The target is a histidine kinase/HSP90-like ATPase domain-containing protein from Streptomycetaceae, possibly just one domain of it.

Target sequence: MYVSEQQAGPPVAVCGFYLAPRKAGFVLHMSASKGNLREMRHHLYEVVTAAGLSVETAESAQLVASELVGNAVRACGPWVPVVVQLSLGEGDIQLQVHDPHRDALPMRQELSPDNAEEVSGRGLWILDAVAPGWIVETTPLGKQVTCSLPRQPTS

Starting minibinder: MNYDNPNLEDLKEIGKEIEELKEEAKKVGDEESLEKARALKNMYIDLLFRAYYNHLEPEEIKKEIKKAKDTIQEIKDILDEKEEEIEKALQ

Modelled complex:
């Protein structure tokens, strides 16, 4: 019995995919669908390589963003809205993923500590290897993980 | 307060109403209404994010609030009808 990975879930019109460009980088609002994850990875790769950075740096950004969005899906369910921000400065690049708290709304005034445990449990090896010194901060809307990735010029 | 969006209080109220709908749908056992409430929650979270980042104009937020309130009322009407059926069966 074959079961398609797309047979269940809410309509795509829930929140979609919205890219807001920045001076050096972007802010992406998306529902965490397989298609939107693929588009997110494409944009991460294109922006990082267009900035003259290595394929290794682009792939690190793709890996970290995919892990953090995957953690949000595990905590909150499929199609969860997330915000992915890429910032390209002169130093290390910054990758931030903002997801809603799992017990979420209305949590604007108080945030559950359970979100930090879920992030550390699933993505720890990858984040420690690729973005040592990553941090997690609570926000009025959920939590935000910030990863600094080393700049690696094209070999 | 920290946003440029005057619609913030209406957004917070919608969040509370959606959670109430989810609980009512579970009590009634109406899976269709529960799925609709879950989808509405995701739309609401996206609206909150866009407002937080100032990536949606206040008029657009107002339109989305109206749509959310209409959807909330639709689900409430369905659940109220099913709760009345349960009450009649218990009399």
């Amino acid at each position: 019995m074959y079961v398609s990975e797309q047979q269940a879930g809410p309509p795509v019109a829930v929140c979609g995919f919205y890219l807001a460009p920045r001076k050096a980088g972007f802010v992406l609002h998306m529902s965490a669908s397989k298609g939107n994850l693929r588009e997110m990875r494409h944009h991460l790769y294109e922006v990082v390589t267009a900035a003259g950075l290595s394929v290794e740096t682009a792939e690190s950004a793709q890996l970290v963003a995919s892990e953090l969005v995957g953690n949000a899906v595990r905590a909150c369910g499929p199609w969860v809205p997330v915000v992915v921000q890429l910032s390209l400065g002169e130093g290390d690049i910054q990758l931030q993923v903002h997801d809603p708290h799992r017990d979420a709304l209305p949590m604007r005034q108080e945030l559950s500590p359970d979100n930090a445990e879920e992030v550390s449990g699933r993505g720890l090896w990858i984040l420690d290897a690729v973005a040592p010194g990553w941090i997690v901060e609570t926000t009025p809307l959920g939590k935000q993980v910030t990863c600094s990735l080393p700049r690696q010029p094209t070999s | 307060m920290n946003y440029d969006n005057p619609n913030l209080e209406d957004l917070k109220e919608i969040g509370k109403e959606i959670e109430e709908l989810k609980e009512e749908a579970k009590k009634v056992g109406d899976e269709e209404s529960l799925e609709k409430a879950r989808a509405l929650k995701n739309m609401y979270i996206d609206l909150l994010f866009r407002a937080y980042y100032n990536h949606l104009e206040p008029e657009e937020i107002k339109k989305e609030i109206k749509k959310a309130k209409d959807t909330i009322q639709e689900i409430k009407d369905i659940l109220d009808e099913k709760e009345e059926e349960i009450e009649k069966a218990l009399q």

All structures and binding effects here are model predictions, and experiments might show otherwise.

Round 1: what does M43E/D46Y/R50K/H55D do to the starting binder? On its second helix, M43 has no steady contact, D46 touches target C15 and P81, and R50 meets target Y18 and H29 while hydrogen-bonding to the C15 backbone. In the following loop, H55 touches target Y18, A20 and V27 and hydrogen-bonds to H29.

Prediction: The modelled interaction gets stronger, and this design becomes the parent, the base for further changes. Y46 covers target G16, H29, M30 and P81, while D55 keeps the H29 hydrogen bond and forms a salt bridge with target R22. K50 loses the backbone bond, and E43 grazes target V12. Broader packing and charge pairing may both help, though neither is isolated.

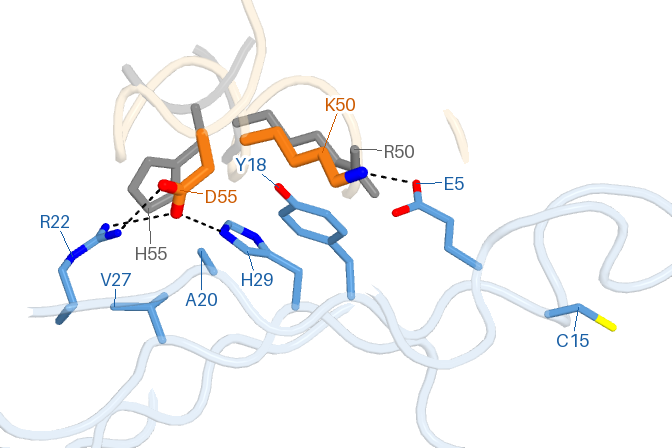
H55D and R50K near target Y18, R22 and H29, with old side chains gray, new ones orange and target residues blue. Each close-up shows one of several predicted models, with close polar atoms joined by dashes; a bond that most other predictions lack is treated as absent in the text.

Round 2: how does K16R/Y46F/F49A/Y52H fare? Binder K16 has no steady contact, and Y46 lies over target G16, H29, M30 and P81. F49 sits among target P81, V83, H98, D99, P100 and L141, and Y52 against H98, P140 and L141.

Prediction: The calculation strongly disfavors it and finds no reliable pose. Removing the central F49 ring is a plausible cause.

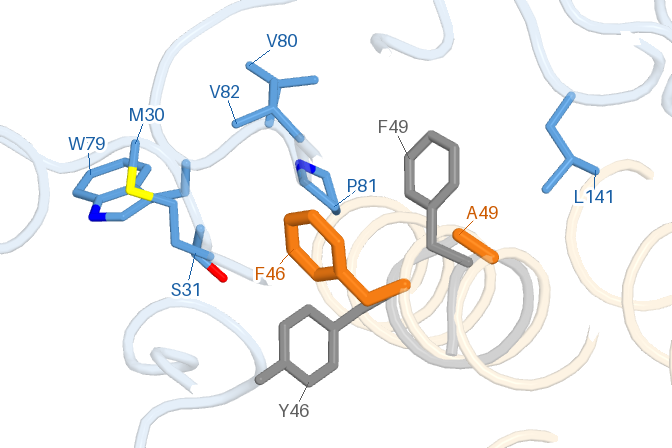
Y46F and F49A on the parent's pose, near target M30, P81 and L141.

Round 3: what about K50H alone? The binder's lysine rests against target Y18 and H29.

Prediction: This is expected to reduce affinity. H50 keeps both partners, and the binder's D55 even gains a backbone hydrogen bond with target Y18, so the contacts do not explain the loss.

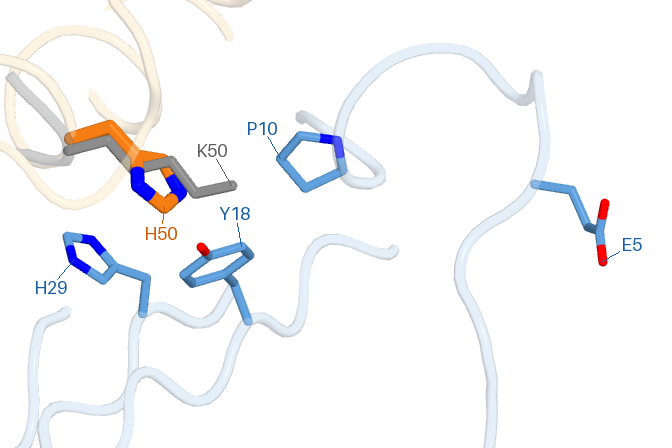
K50H beside target Y18 and H29.

Round 4: what follows from K12M/K41A/N42W/Y53L? Binder K12 and K41 lack steady contacts, and N42 touches target P81. Y53 lies on target V27, H29 and V83 and hydrogen-bonds to H98 and Q144.

Prediction: Modelled binding weakens greatly, with no trustworthy pose. Leucine cannot make the tyrosine's hydrogen bonds, although the bulky W42 could also contribute.

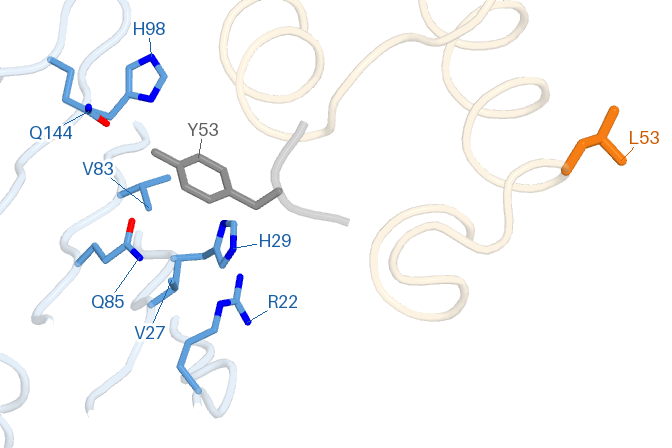
Y53L on the parent's pose, near target V27, H98 and Q144.

Round 5: how does the binder respond to G15A/Y46R/L48I/D55F? Its G15 has no steady contact, Y46 covers the patch around target M30, L48 touches target L141, and D55 pairs with target R22 and H29.

Prediction: The set is predicted to diminish binding sharply, and no convincing complex emerges. Giving up both the Y46 ring and the D55 charge may be responsible.

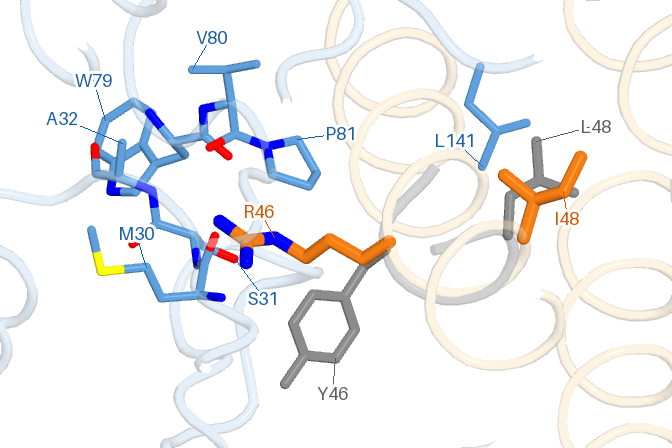
Y46R and L48I on the parent's pose, near target M30, P81 and L141.

Round 6: what happens with F49T alone? The binder's phenylalanine reaches across target P81, V83, H98 to P100, and L141.

Prediction: The modelled interaction gets much weaker. T49 retains only target V83 and L141, and the binder shifts. Its Y52 leaves target H98 and P140, and its Y53 loses the H98 hydrogen bond, despite new contacts at the binder's N-terminus and D55. The large ring probably seats the helix so that neighboring side chains reach their partners.

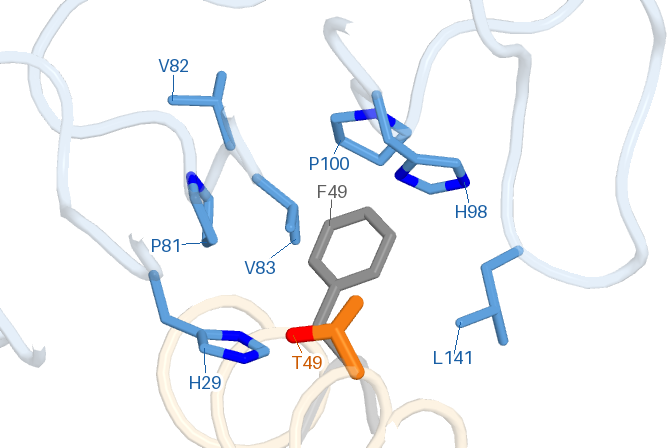
F49T amid target P81, V83, H98 and L141.

Round 7: where does D30N/E43A/Y46A/Y53L lead? Binder D30, in a loop, has no steady contact, and E43 grazes target V12. Y46 packs around target M30, and Y53 bonds to target H98 and Q144.

Prediction: A large drop in affinity is expected, and the binder's placement becomes uncertain. Losing two tyrosines likely removes too much packing surface.

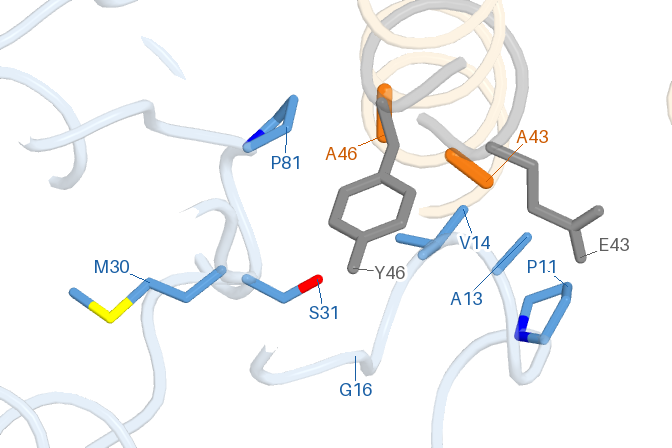
Y46A and E43A near target V14, G16, M30 and P81.

Round 8: what is the effect of I45F? This isoleucine on the binder's second helix contacts target P81 and P100.

Prediction: The change is disfavored by the calculation. F45 touches the same prolines and gains no partner. The contacts give no clear reason, though a compact branched side chain may fit better.

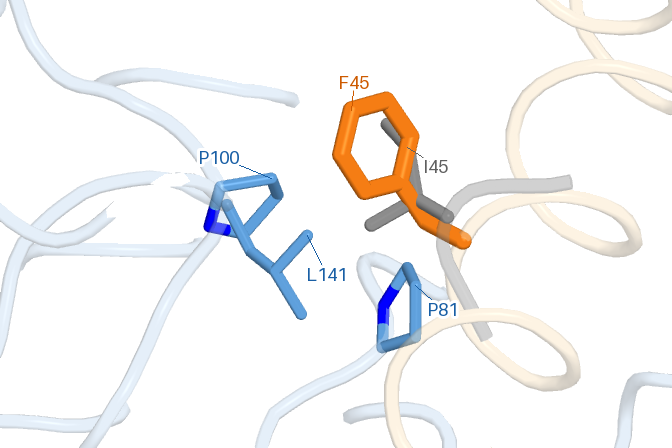
I45F beside target P81 and P100.

Round 9: how does E19K/E43R/Y46F/D55N compare with the parent? Binder E19 has no steady contact, E43 brushes target V12, Y46 packs around target M30, and D55 pairs with target R22 and H29.

Prediction: Binding is predicted to diminish. F46 preserves the tyrosine's contacts, R43 reaches target V14, and K19 remains uninvolved. N55 touches target Y18 and still hydrogen-bonds to H29, but the missing salt bridge may account for the decline.

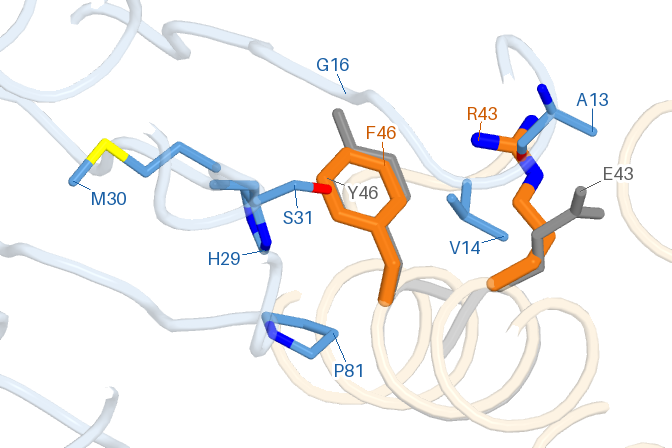
Y46F and E43R near target V14, G16, M30 and P81.

Round 10: and D55N by itself? The binder's aspartate touches target A20, hydrogen-bonds to H29 and forms the salt bridge with R22.

Prediction: The calculation heavily disfavors it and yields no dependable pose. Asparagine is similar in size but neutral, which suggests that the charge matters. Why the same change costs less alongside the others in round 9 is unclear.

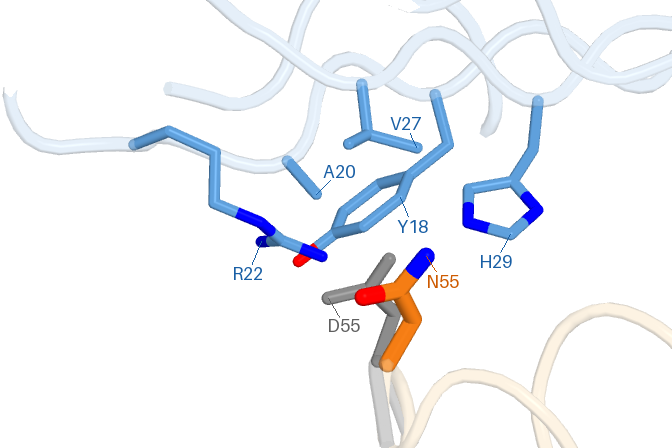
D55N on the parent's pose, near target A20, R22 and H29.

Round 11: what does D55V do? The parent's aspartate again starts out with target A20, R22 and H29 as partners.

Prediction: It is expected to reduce affinity greatly. V55 touches only target Y18, the pose shifts, and the binder's Y53 loses target V27. Valine offers neither charge nor side-chain hydrogen bonding, which probably leaves this loop poorly anchored.

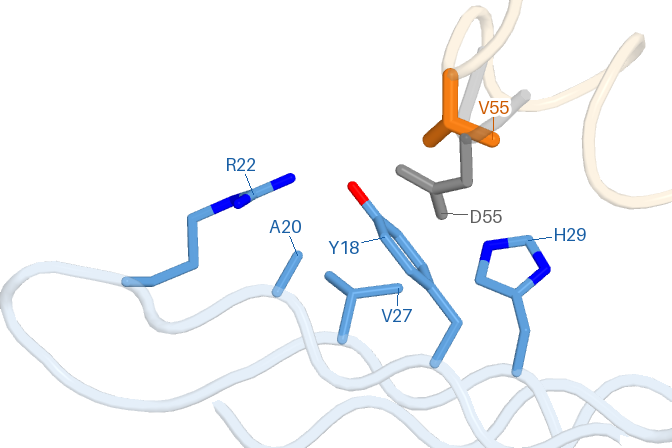
D55V near target Y18, R22 and H29.

Round 12: how does E31L/Y44Q/K50R/Y53K turn out? Binder E31 and Y44 lack steady contacts, K50 rests on target Y18 and H29, and Y53 spans target V27 and V83 while bonding to H98 and Q144.

Prediction: The modelled interaction is far weaker, without a credible pose. R50 is already present in the starting binder, so suspicion falls more on placing a charged lysine against the target's valines.

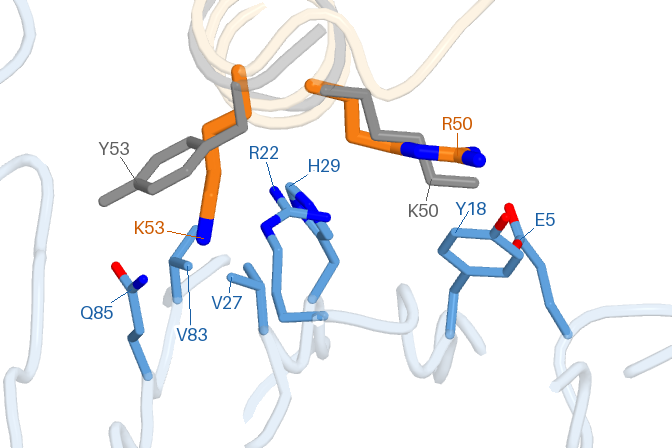
Y53K and K50R on the parent's pose, near target Y18, V27 and V83.

Round 13: what comes of E43K/F49L/K50Q/Y53V? Binder E43 skims target V12, and K50 meets target Y18 and H29. F49 and Y53 both contact target V83 and H98.

Prediction: Predicted binding falls steeply, and the model cannot place the binder with confidence. Leucine and valine are hydrophobic but may be too small to replace the rings, and valine makes no side-chain hydrogen bonds.

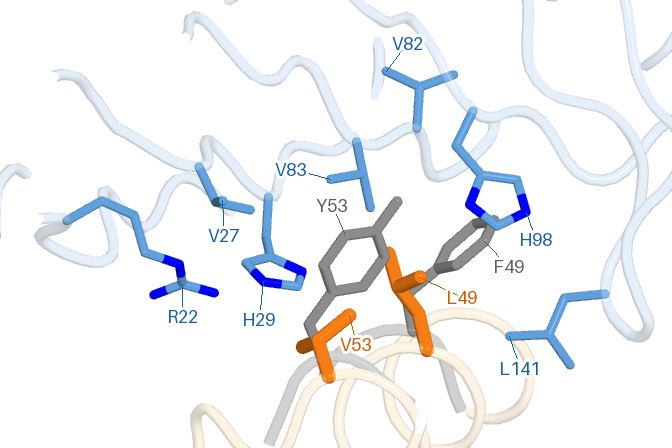
F49L and Y53V on the parent's pose, near target V27, V83 and H98.

Round 14: what should we expect from K16R/Y44H/F49E/D55G? Binder K16 and Y44 have no steady contacts, F49 lies between target P81 and L141, and D55 pairs with target R22.

Prediction: This combination is strongly disfavored by the calculation, with no settled pose. It puts a negative charge on a largely nonpolar patch near target D99 and removes the salt bridge. Either could be costly.

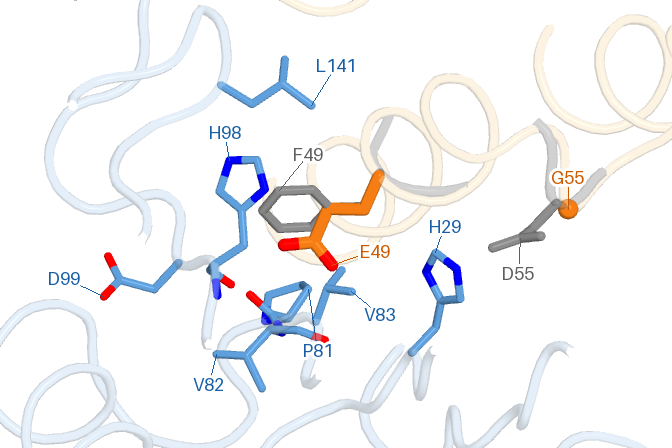
F49E and D55G on the parent's pose, near target H29, V83 and D99.

Round 15: how does E43K/Y46A/Y53Q/D55N perform? Binder E43 brushes target V12, Y46 and Y53 both pack against target H29, and D55 engages target H29 and R22.

Prediction: Affinity is expected to be much reduced, and no reliable arrangement appears. D55N alone already has a large predicted cost, so the tyrosines' share cannot be separated out.

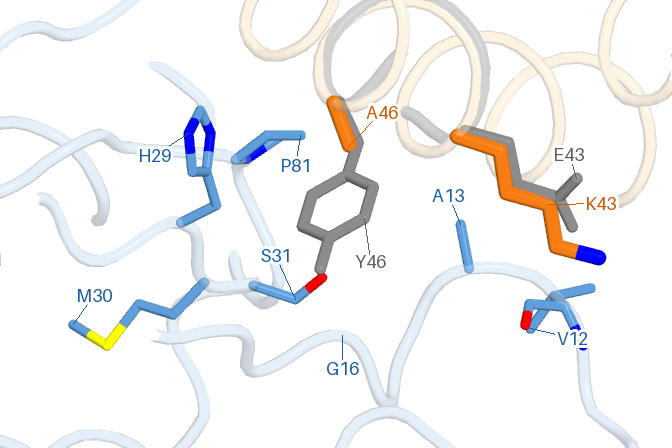
Y46A and E43K on the parent's pose, near target V12, G16, M30 and P81.

Round 16: what does Y3F bring? This tyrosine in the binder's N-terminal loop has no steady target contact.

Prediction: The change is predicted to boost binding and is carried forward. F3 now packs against target L141, as does the binder's M1. Without the hydroxyl, the ring probably settles more readily against that nonpolar side chain.

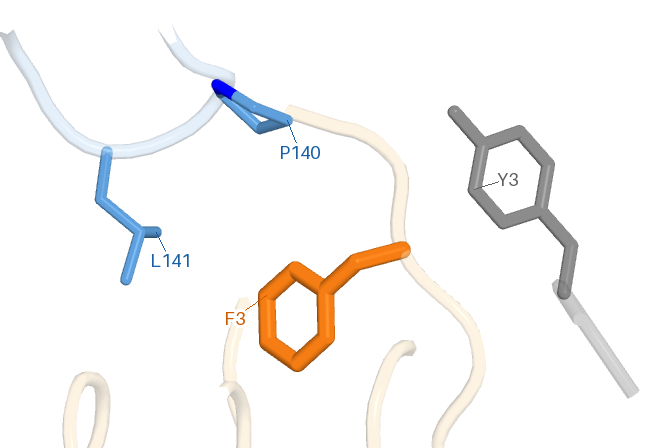
Y3F near target P140 and L141, with the old binder laid onto the new pose.

The best design overall carries Y3F/M43E/D46Y/R50K/H55D. It has a confidently modelled interface and is predicted to bind far better than the start.

Final minibinder: MNFDNPNLEDLKEIGKEIEELKEEAKKVGDEESLEKARALKNEYIYLLFKAYYNDLEPEEIKKEIKKAKDTIQEIKDILDEKEEEIEKALQ

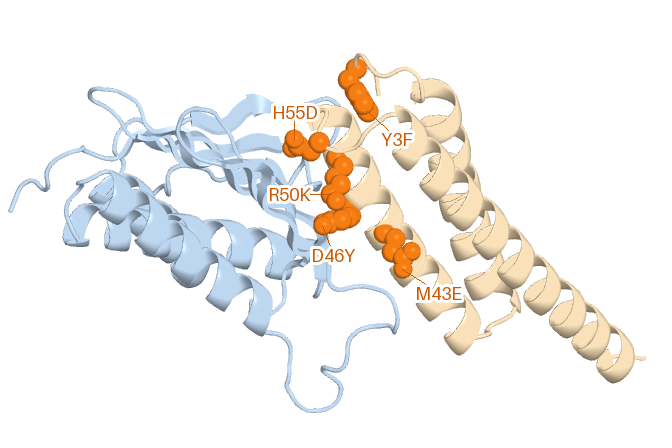
The final complex, with the target pale blue, the binder pale orange and side chains that differ from the start as orange spheres.

For this target, the predictions favor a helix laying aromatic side chains across the strands and adjoining loops. The clearest single-change evidence supports binder F49, a large hydrophobic ring among target P81, V83 and L141, and binder D55, an acid facing target R22 and H29. Binder Y46 covers the patch around target M30, and Y53 combines packing with hydrogen bonds to target H98 and Q144, although both are tested only in combinations.

Around this core, the calculation prefers isoleucine to phenylalanine at binder position 45 and lysine to histidine at 50. It also favors phenylalanine over tyrosine at 3, which joins binder M1, L48 and Y52 around target L141. The predictions advise against shrinking position 49 or neutralizing 55, and against sets of changes that remove the rings at 46 or 53.